The target is subunit IIB of a PTS sugar transporter from Erysipelotrichaceae: MRILLTCCMGMSTSLLVESMHQTAKKHHQEHQIWCIDQEQVEKEVQHCDVLLLGPQIRHTYKRLYKAYASFVPVIMIDAQAYGRLDGEMVLNQAMEAIRQYKENGNYLDFNEEEWKV

The starting design is a 75-residue minibinder: GRLERRARRALARFMRRRDAFASPVLALLALLFKAARAKGREEEYDRFYSEVDRAFMRVDRKIERIEDFIDELFN

A model of the two together, with the target as the first chain:
């Protein structure tokens, strides 16, 4: 699986990606997992199976969803999982999004609950 | 026009500064989580993290309203 994270480029997201790699290694899974600056998403999104957004850039979710959701699942990383550096939770989140997208061809639901409070 | 472009550039600049501020805050929180876990105080950490996350969410919602207003004003 090719799992792309986008964020503000920082140590916290690098730590999360490392936790995801350790989880994949523990389960004998081979995934490409990398993080890029949000300005580079246009260049990289065509090379991923899922686009994950860090909670620090949730303000970009509506825009990125409109731009790319017809091609790949676009999801917000669970805020608590991000804060706890829970790579297993985030990896499961990503894999479930990919599975639903492949099965339904319509994992395109805009998650207004995450944005509206 | 010119006024619209200036408004959108100013908002984009603000969002870049907001993101640059958020990144080290989250890095600090990640280190605090590791310390809290080592001391068995994860629930206390979760409350701090949730408060910070909600604060960022409140700012983000105000920015969305500003963006919507800009869209209404110029489109």
């Amino acid at each position: 699986m090719r799992i792309l994270l986008t964020c503000c480029m920082g140590m916290s997201t690098s730590l999360l990606v490392e936790s995801m790699h350790q989880t994949a290694k523990k389960h004998h899974q081979e995934h490409q997992i990398w993080c890029i600056d949000q300005e580079q998403v246009e260049k990289e999104v065509q090379h991923c199976d899922v686009l994950l957004l860090g909670p620090q850039i949730r303000h970009t979710y509506k825009r990125l969803y409109k731009a790319y959701a017809s091609f790949v699942p676009v999801i917000m990383i669970d805020a608590q999982a991000y804060g706890r550096l829970d790579g297993e939770m985030v990896l499961n989140q990503a894999m479930e999004a990919i599975r639903q997208y492949k099965e339904n061809g319509n994992y395109l639901d805009f998650n207004e609950e995450e944005w509206k409070v | 026009g010119r006024l619209e472009r200036r408004a959108r550039r100013a908002l984009a600049r603000f969002m870049r500064r907001r993101d640059a501020f958020a990144s080290p805050v989250l890095a600090l929180l990640a280190l605090l989580f590791k310390a809290a876990r080592a001391k068995g105080r994860e629930e206390e950490y979760d409350r701090f993290y949730s408060e910070v996350d909600r604060a960022f969410m409140r700012v983000d919602r105000k920015i969305e309203r500003i963006e919507d207003f800009i869209d209404e004003l110029f489109n």

Two binder helices face the site. Helix 1 meets the target's Cys8 to Ser12 stretch, along with Gln56 and His59. Helix 2 runs past the target's Arg84, Gly83 and Arg58 toward Lys62 and Trp115. Every structure and outcome here reflects a computed view of the interface, with nothing measured in a lab. Each swap changes a binder residue, and each design is compared with its parent, the best design up to that point.

## Design 1: Asp60Tyr + Arg61Phe

On helix 2, Asp60 rests against the target's Arg58 and His59, while Arg61 grazes its Trp115 and Val117. Does Asp60Tyr + Arg61Phe weaken the predicted interaction?

Result: Yes, the modelled interaction weakens. No reliable bound arrangement emerges, so the new contacts are unknown. Two aromatic rings may be hard to accommodate, but this pair cannot separate their effects.

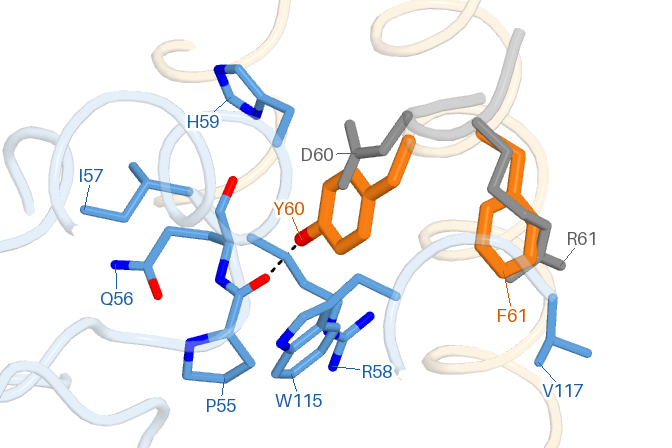
Asp60Tyr + Arg61Phe, with old side chains in gray, new ones in orange, and target residues, including Arg58, His59 and Trp115, in blue. The close-ups each come from a single predicted structure, whose polar contacts are dashed; some don't hold up in repeat predictions, and the text doesn't count them.

## Design 2: Met57Arg

Met57, on helix 2, lies against the target's Arg58. Should we expect Met57Arg to make the binder stick better?

Result: No, predicted binding stays roughly where it was, and we keep the parent. The new arginine touches the target's Arg58 and Val117. Its long chain probably supplies enough packing to offset bringing two positive charges together.

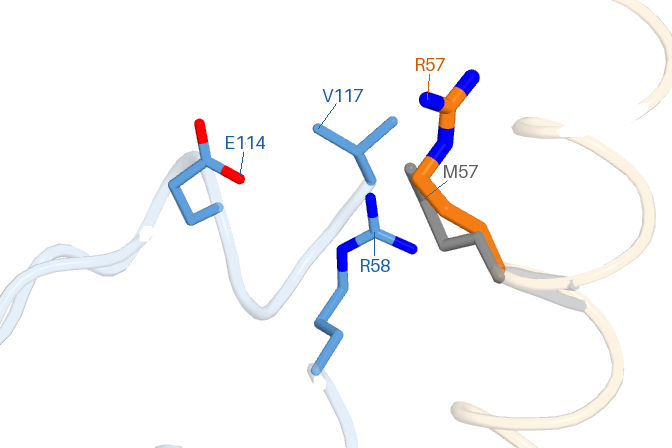
Met57Arg beside the target's Arg58, Glu114 and Val117.

## Design 3: Tyr49Asn

Tyr49, on helix 2, covers the target's Ala79 and Gly83 and hydrogen-bonds to the Ala79 backbone. Does Tyr49Asn damage predicted binding?

Result: It does; computed binding suffers, and the binder's placement becomes uncertain. Small target residues leave a surface on which a ring can lie, and asparagine is probably too short to cover it.

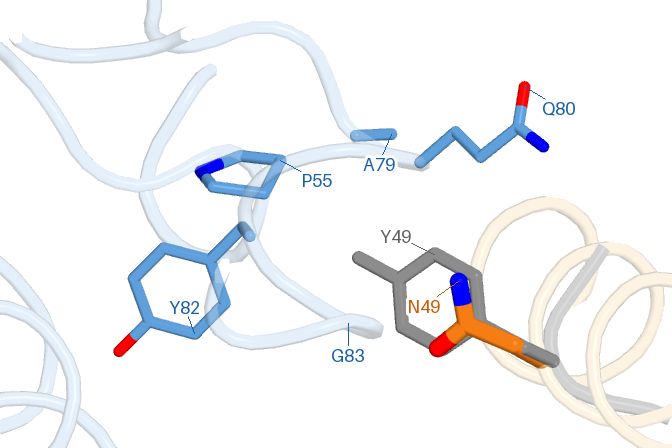
Tyr49Asn near the target's Ala79, Tyr82 and Gly83.

## Design 4: Asp60Tyr

Now Asp60, the binder residue against the target's Arg58 and His59, changes alone. Does Asp60Tyr impair modelled binding?

Result: Yes, predicted binding is impaired, with no dependable pose to inspect. This swap is therefore harmful even without Arg61Phe. The cause could be the lost charge or the added bulk.

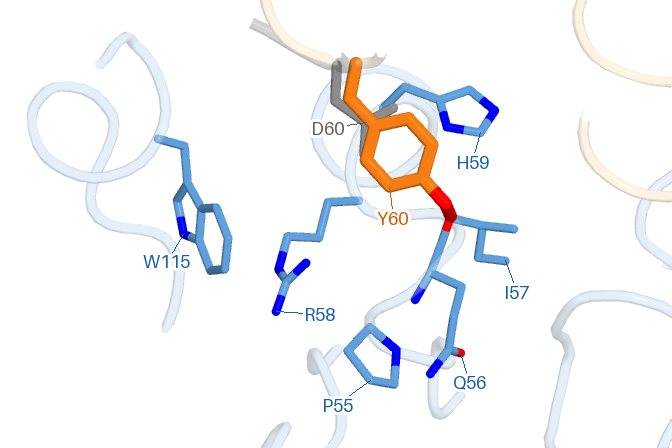
Asp60Tyr near the target's Gln56, Arg58 and His59.

## Design 5: Asp60Ile

Isoleucine also removes the binder's charge beside the target's Arg58 and His59, but is smaller than tyrosine. Does Asp60Ile weaken the computed interaction?

Result: No, the predicted interaction is essentially unaffected, and the parent stays. Ile60 contacts the target's Gln56, Arg58 and His59. The binder's Asp53 trades its salt bridge to Arg58 for a hydrogen bond to Gln56, among other shifts. Since the charge appears dispensable, tyrosine's problem is more likely size or shape.

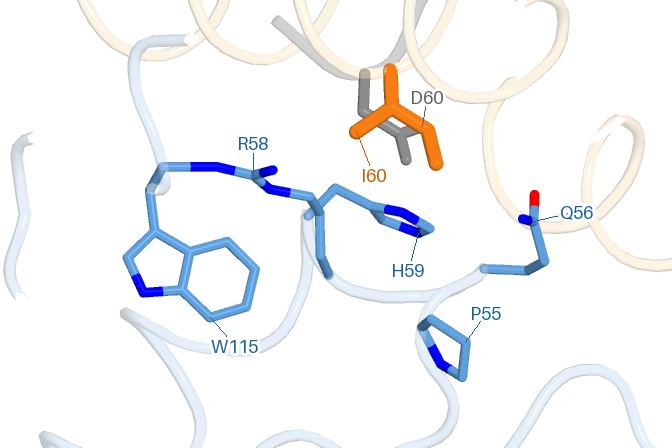
Asp60Ile with the target's Gln56, Arg58 and His59.

## Design 6: Arg18Asn + Asp46Thr

Arg18, on helix 1, hydrogen-bonds to the target's Gln56 backbone and leans on its His59. Asp46, on helix 2, forms a salt bridge with the target's Arg84. Would you expect Arg18Asn + Asp46Thr to give a firmer hold?

Result: No, modelled binding is about level, so neither swap is kept. Asn18 only brushes His59, while Thr46 hydrogen-bonds to Arg84. New salt bridges may compensate: the binder's Glu42 and Asp60 pair with the target's Arg84 and Arg58, respectively.

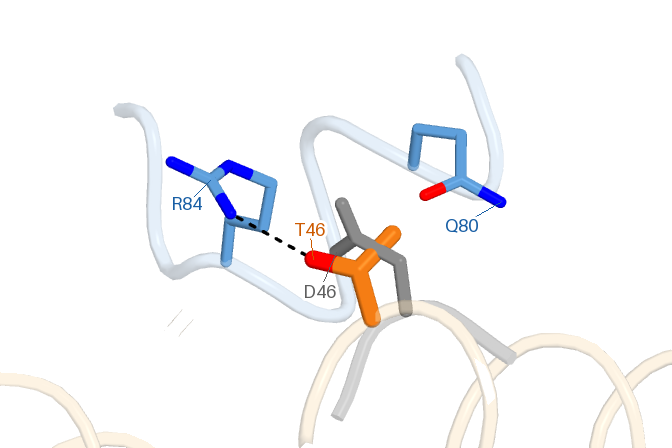
Asp46Thr beside the target's Gln80 and Arg84.

## Design 7: Asp53Tyr

Asp53, on helix 2, holds the target's Arg58 through a salt bridge and a backbone hydrogen bond. Does Asp53Tyr damage computed binding?

Result: It doesn't; predicted binding is stable, and the parent stands. The ring settles against the target's Pro55 and Ala79, so nonpolar contact plausibly makes up for the lost polar bonds.

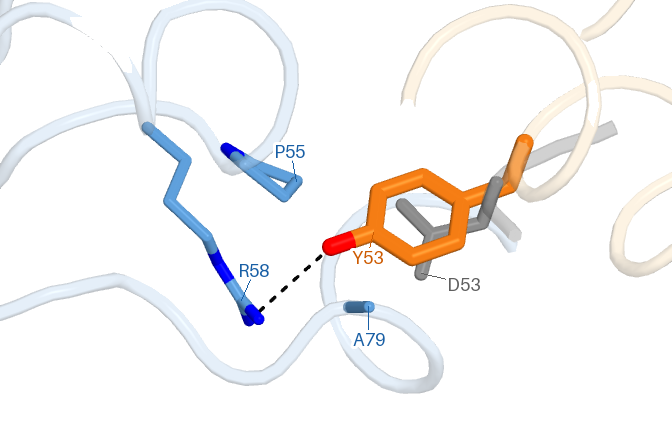
Asp53Tyr among the target's Pro55, Arg58 and Ala79.

## Design 8: Glu42Tyr

Glu42, on helix 2, makes only glancing contact with the target's Arg84. Does Glu42Tyr impair predicted binding?

Result: Yes, modelled binding is impaired, and the binder cannot be placed with confidence. So faint a contact does not explain the loss, though longer-range attraction to Arg84 may contribute.

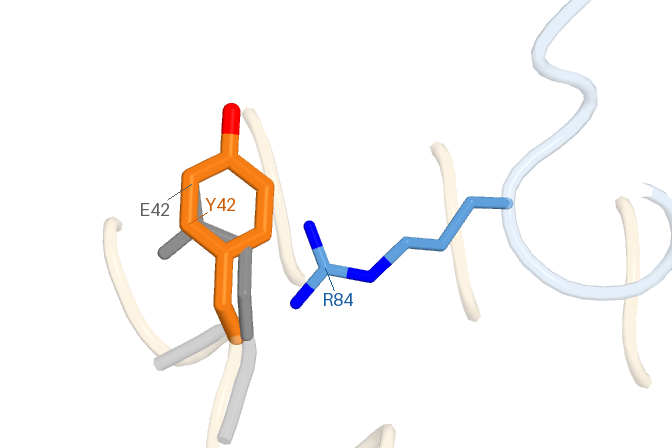
Glu42Tyr near the target's Arg84.

## Design 9: Tyr49Met + Glu64Leu

The binder's Tyr49 sits over the target's Ala79 and Gly83. Farther along helix 2, Glu64 forms a salt bridge with the target's Lys62 and a hydrogen bond with its Trp115. Does Tyr49Met + Glu64Leu weaken the modelled interaction?

Result: Yes, the predicted interaction weakens greatly, leaving no trustworthy pose. Flexible methionine may be a poor substitute for a flat ring, but the second swap could share the blame.

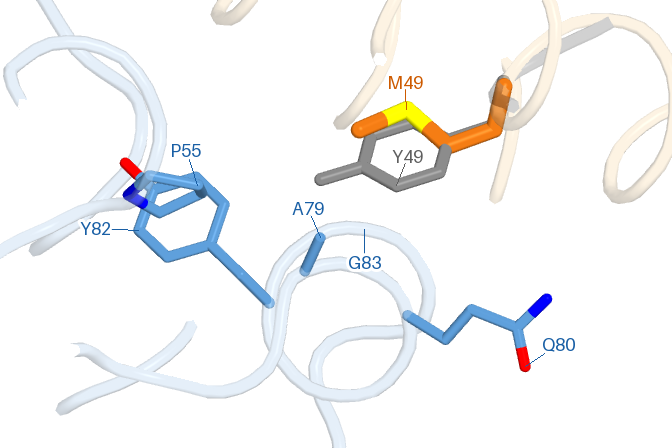
Tyr49Met near the target's Ala79, Tyr82 and Gly83.

## Design 10: Tyr49Arg

Suppose the binder's ring over the target's Ala79 and Gly83 gives way to a long, charged side chain. Is Tyr49Arg predicted to make the binder stick better?

Result: No, it makes computed binding far worse, and no clear pose emerges. A positive charge near the target's Arg84 may add to the cost of losing the ring, a loss shared with the asparagine and methionine designs.

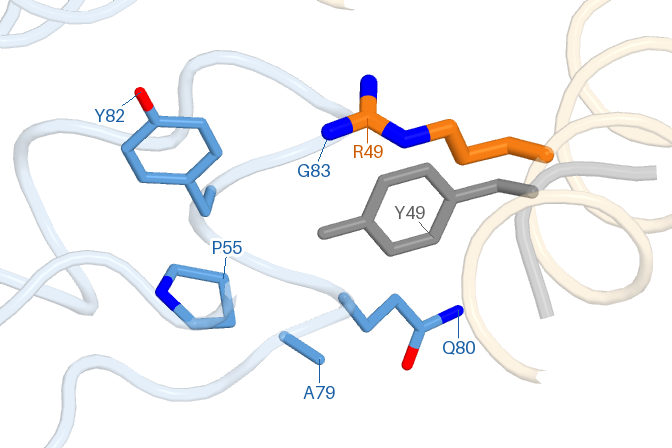
Tyr49Arg with the target's Ala79, Gln80 and Gly83.

## Design 11: Asp19Ala

Asp19, on helix 1, touches the target's Cys8 and hydrogen-bonds to its Gln38 and His59. Does Asp19Ala damage predicted binding?

Result: It doesn't; modelled binding improves, and this becomes the parent. Ala19 retains only the Cys8 contact. The binder's Met15 gains a backbone hydrogen bond to His59 and its Arg18 bonds to the target's Pro55 backbone, while its Ser23 loses a bond to the target's Met9. Partly burying a carboxylate strips away water, which may cost more than aspartate's hydrogen bonds repay.

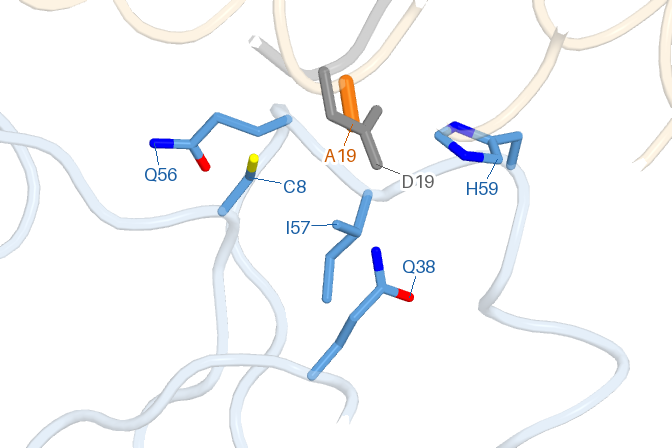
Asp19Ala among the target's Cys8, Gln38 and His59.

## Design 12: Met15Glu + Ala20Pro

On helix 1, Met15 lies against the target's His59 and shares a backbone hydrogen bond with it, while Ala20 skims the target's Cys8. Does Met15Glu + Ala20Pro impair computed binding?

Result: Yes, predicted binding is severely impaired. Glu15 still touches and hydrogen-bonds to His59, but Pro20 makes no lasting contact, and the binder's Arg18 loses its bond to Pro55 and its packing against His59. Proline may distort the helix, although neither swap is tested alone.

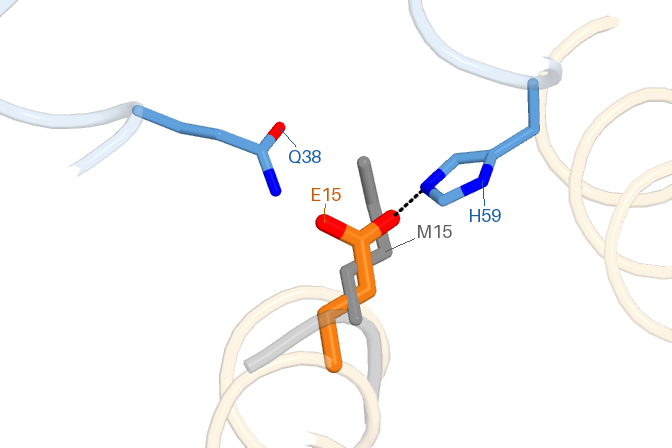
Met15Glu near the target's Gln38 and His59, with the old binder laid onto the new pose.

## Design 13: Phe33Asp

Phe33, on helix 1, presses against the target's Arg84. Does Phe33Asp, which offers that arginine an opposite charge, weaken the predicted interaction?

Result: Yes, the computed interaction weakens sharply, with no convincing bound structure. Arginine offers a flat group and a hydrocarbon stem to pack against, and a short carboxylate probably cannot replace a ring there.

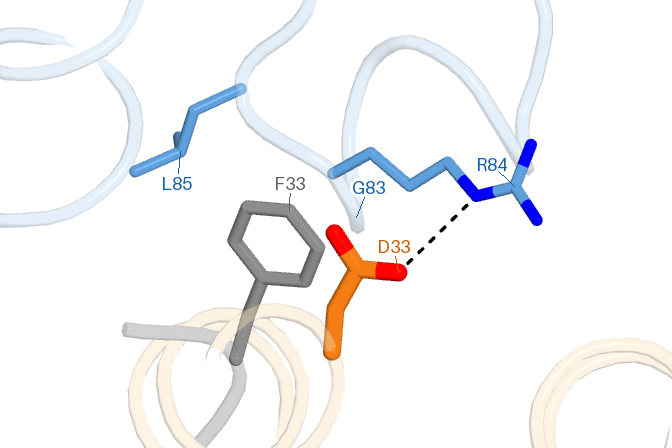
Phe33Asp beside the target's Gly83, Arg84 and Leu85.

## Design 14: Leu26Ile

Leu26, on helix 1, nestles among the target's Pro55, Gln56 and Tyr82. Would you expect Leu26Ile to improve the grip?

Result: No, predicted binding becomes far worse. Ile26 touches the same residues, so the contacts do not explain the drop. Branching next to the backbone may suit the helix or the local fit less well.

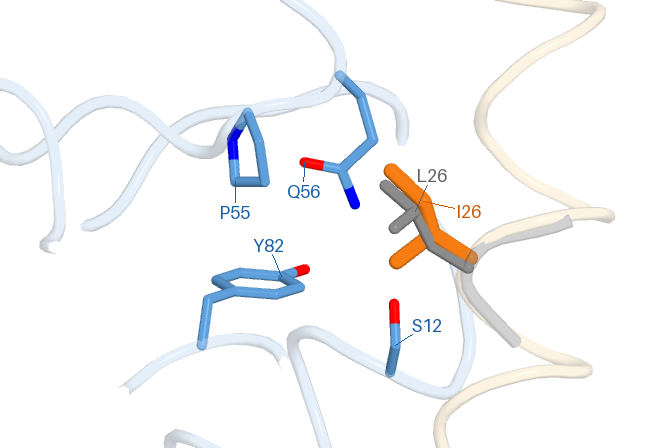
Leu26Ile among the target's Pro55, Gln56 and Tyr82.

## Design 15: Ala27Asp

Ala27, on helix 1, makes a nonpolar contact with the target's Met11. Does Ala27Asp damage modelled binding?

Result: It doesn't; predicted binding improves, and Ala27Asp joins Asp19Ala in the parent. Asp27 fits against the target's Gly10 and Met11, hydrogen-bonding to the Met11 and Ser12 backbones and the Ser12 side chain. Backbone NH groups at the start of a helix often welcome an anion, which likely explains the gain.

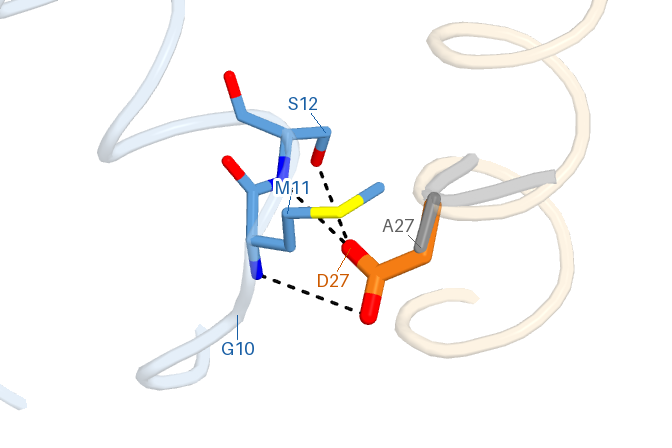
Ala27Asp beside the target's Gly10, Met11 and Ser12.

## Design 16: Asp27Glu + Arg61Tyr

The binder's Asp27 bonds to the target's Met11 and Ser12, and its Arg61 now rests on the target's Trp115. Does Asp27Glu + Arg61Tyr impair predicted binding?

Result: Yes, computed binding is impaired. Glu27 keeps the Met11 backbone bond but loses those to Ser12, while Tyr61 still meets Trp115. Glutamate's extra carbon may misplace the carboxylate, though the tyrosine could also contribute.

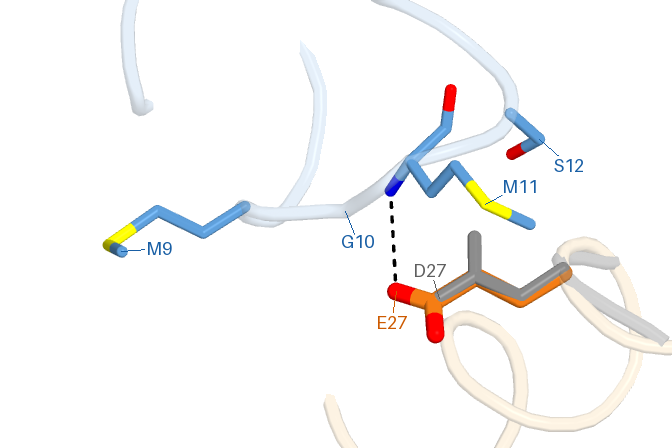
Asp27Glu with the target's Gly10, Met11 and Ser12.

## Design 17: Leu26Tyr + Glu64Asn

The binder's Leu26 contacts the target's Pro55, Gln56 and Tyr82, and its Glu64 bonds with the target's Lys62 and Trp115. Does Leu26Tyr + Glu64Asn weaken the modelled interaction?

Result: No, the predicted interaction tightens, and both swaps enter the parent. Tyr26 keeps leucine's partners, while Asn64 scarcely reaches the target's His59, Lys62 and Trp115. The binder's Asp60 and Arg61 also stop packing against Trp115, and its Tyr49 against Ala79. A ring that leaves the first side-chain carbon unbranched may fill position 26 better, but neither swap can be credited alone.

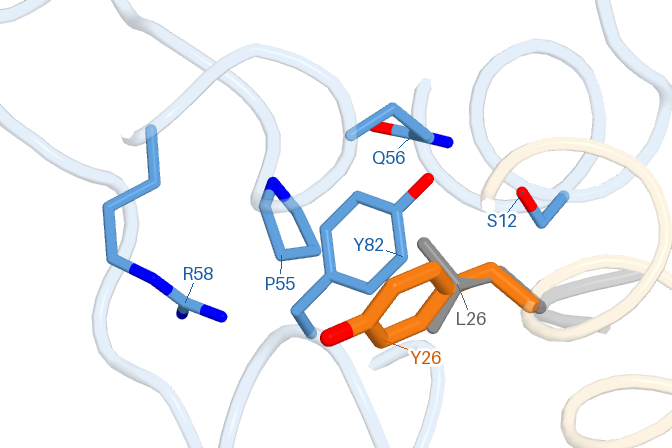
Leu26Tyr among the target's Pro55, Gln56 and Tyr82.

## Design 18: Met15Thr + Phe33Asp

In this parent, Met15 lies against the target's His59 and Thr60, and Phe33 against the target's Arg84 and Leu85. Is Met15Thr + Phe33Asp expected to make the binder stick better?

Result: No, it makes predicted binding worse. Thr15 keeps His59 but loses Thr60, and Asp33 keeps Arg84 but loses Leu85. The reduced packing seems to outweigh a new bond from the binder's Arg37 to the Arg84 backbone, consistent with the loss from Phe33Asp alone.

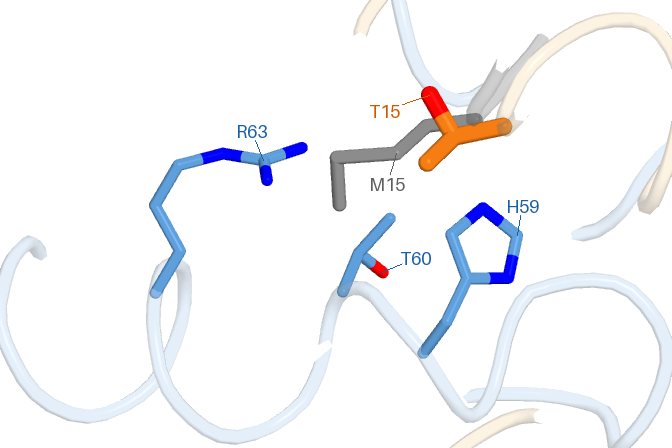
Met15Thr near the target's His59, Thr60 and Arg63.

## Design 19: Lys34Leu

Lys34, on helix 1, leans on the target's Leu85. Does Lys34Leu damage computed binding?

Result: It doesn't; predicted binding holds steady, and the parent is retained. Leu34 also meets Leu85, suggesting that lysine's hydrocarbon stem already supplies what this contact needs.

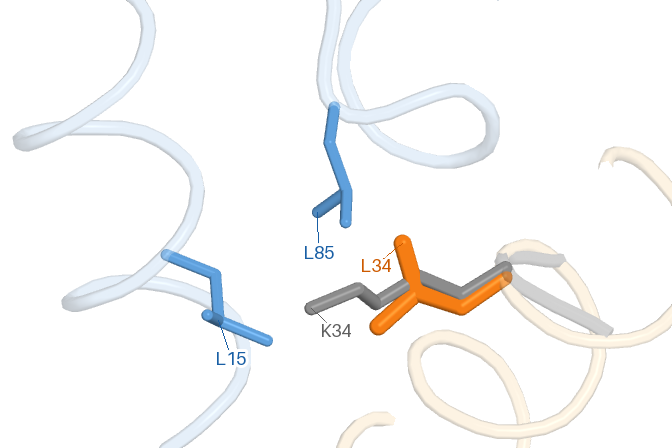
Lys34Leu beside the target's Leu15 and Leu85.

## What does this target want from a binder?

The best overall is design 17, carrying Asp19Ala + Leu26Tyr + Ala27Asp + Glu64Asn, and it is predicted to bind far better than the start.

Its sequence: GRLERRARRALARFMRRRAAFASPVYDLLALLFKAARAKGREEEYDRFYSEVDRAFMRVDRKINRIEDFIDELFN

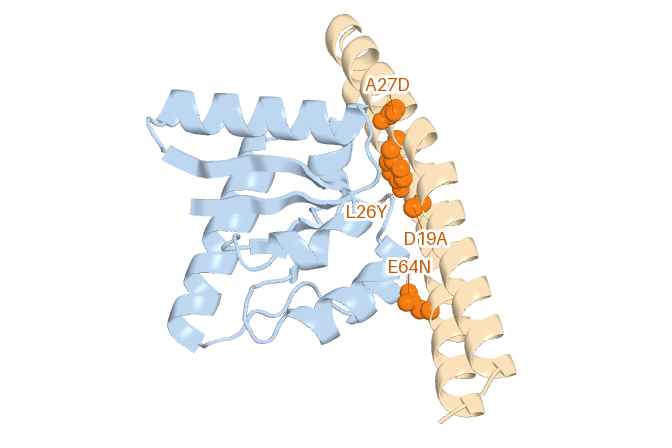
The final complex, with the target in pale blue, the binder in pale orange, and side chains that differ from the start as orange spheres.

On binder helix 1, the predictions favor aspartate at 27, where it caps the target helix at Met11 and Ser12, and small, neutral alanine over aspartate at 19. They favor phenylalanine at 33 against the target's Arg84 and Leu85. Tyrosine at 26, against the target's Pro55, Gln56 and Tyr82, is favored in combination with asparagine at 64. The binder's Met15 and Arg18 complete this face around the target's His59.

On helix 2, the predictions favor keeping Tyr49 over the target's Gly83, and Glu42 near its Arg84. Binder positions 53, 57 and 60, around the target's Arg58, are more forgiving, and each tolerates a change in charge.

The swaps to avoid, by these predictions, are isoleucine at 26, aspartate at 33, tyrosine at 42 or 60, and removal of the ring at 49. Proline at 20 and glutamate at 27 are also suspect, though each appears only in a pair. A carboxylate seems most useful here where the target offers well-placed hydrogen-bond donors, and a nearby arginine is a poor reason to trade a well-packed ring for one.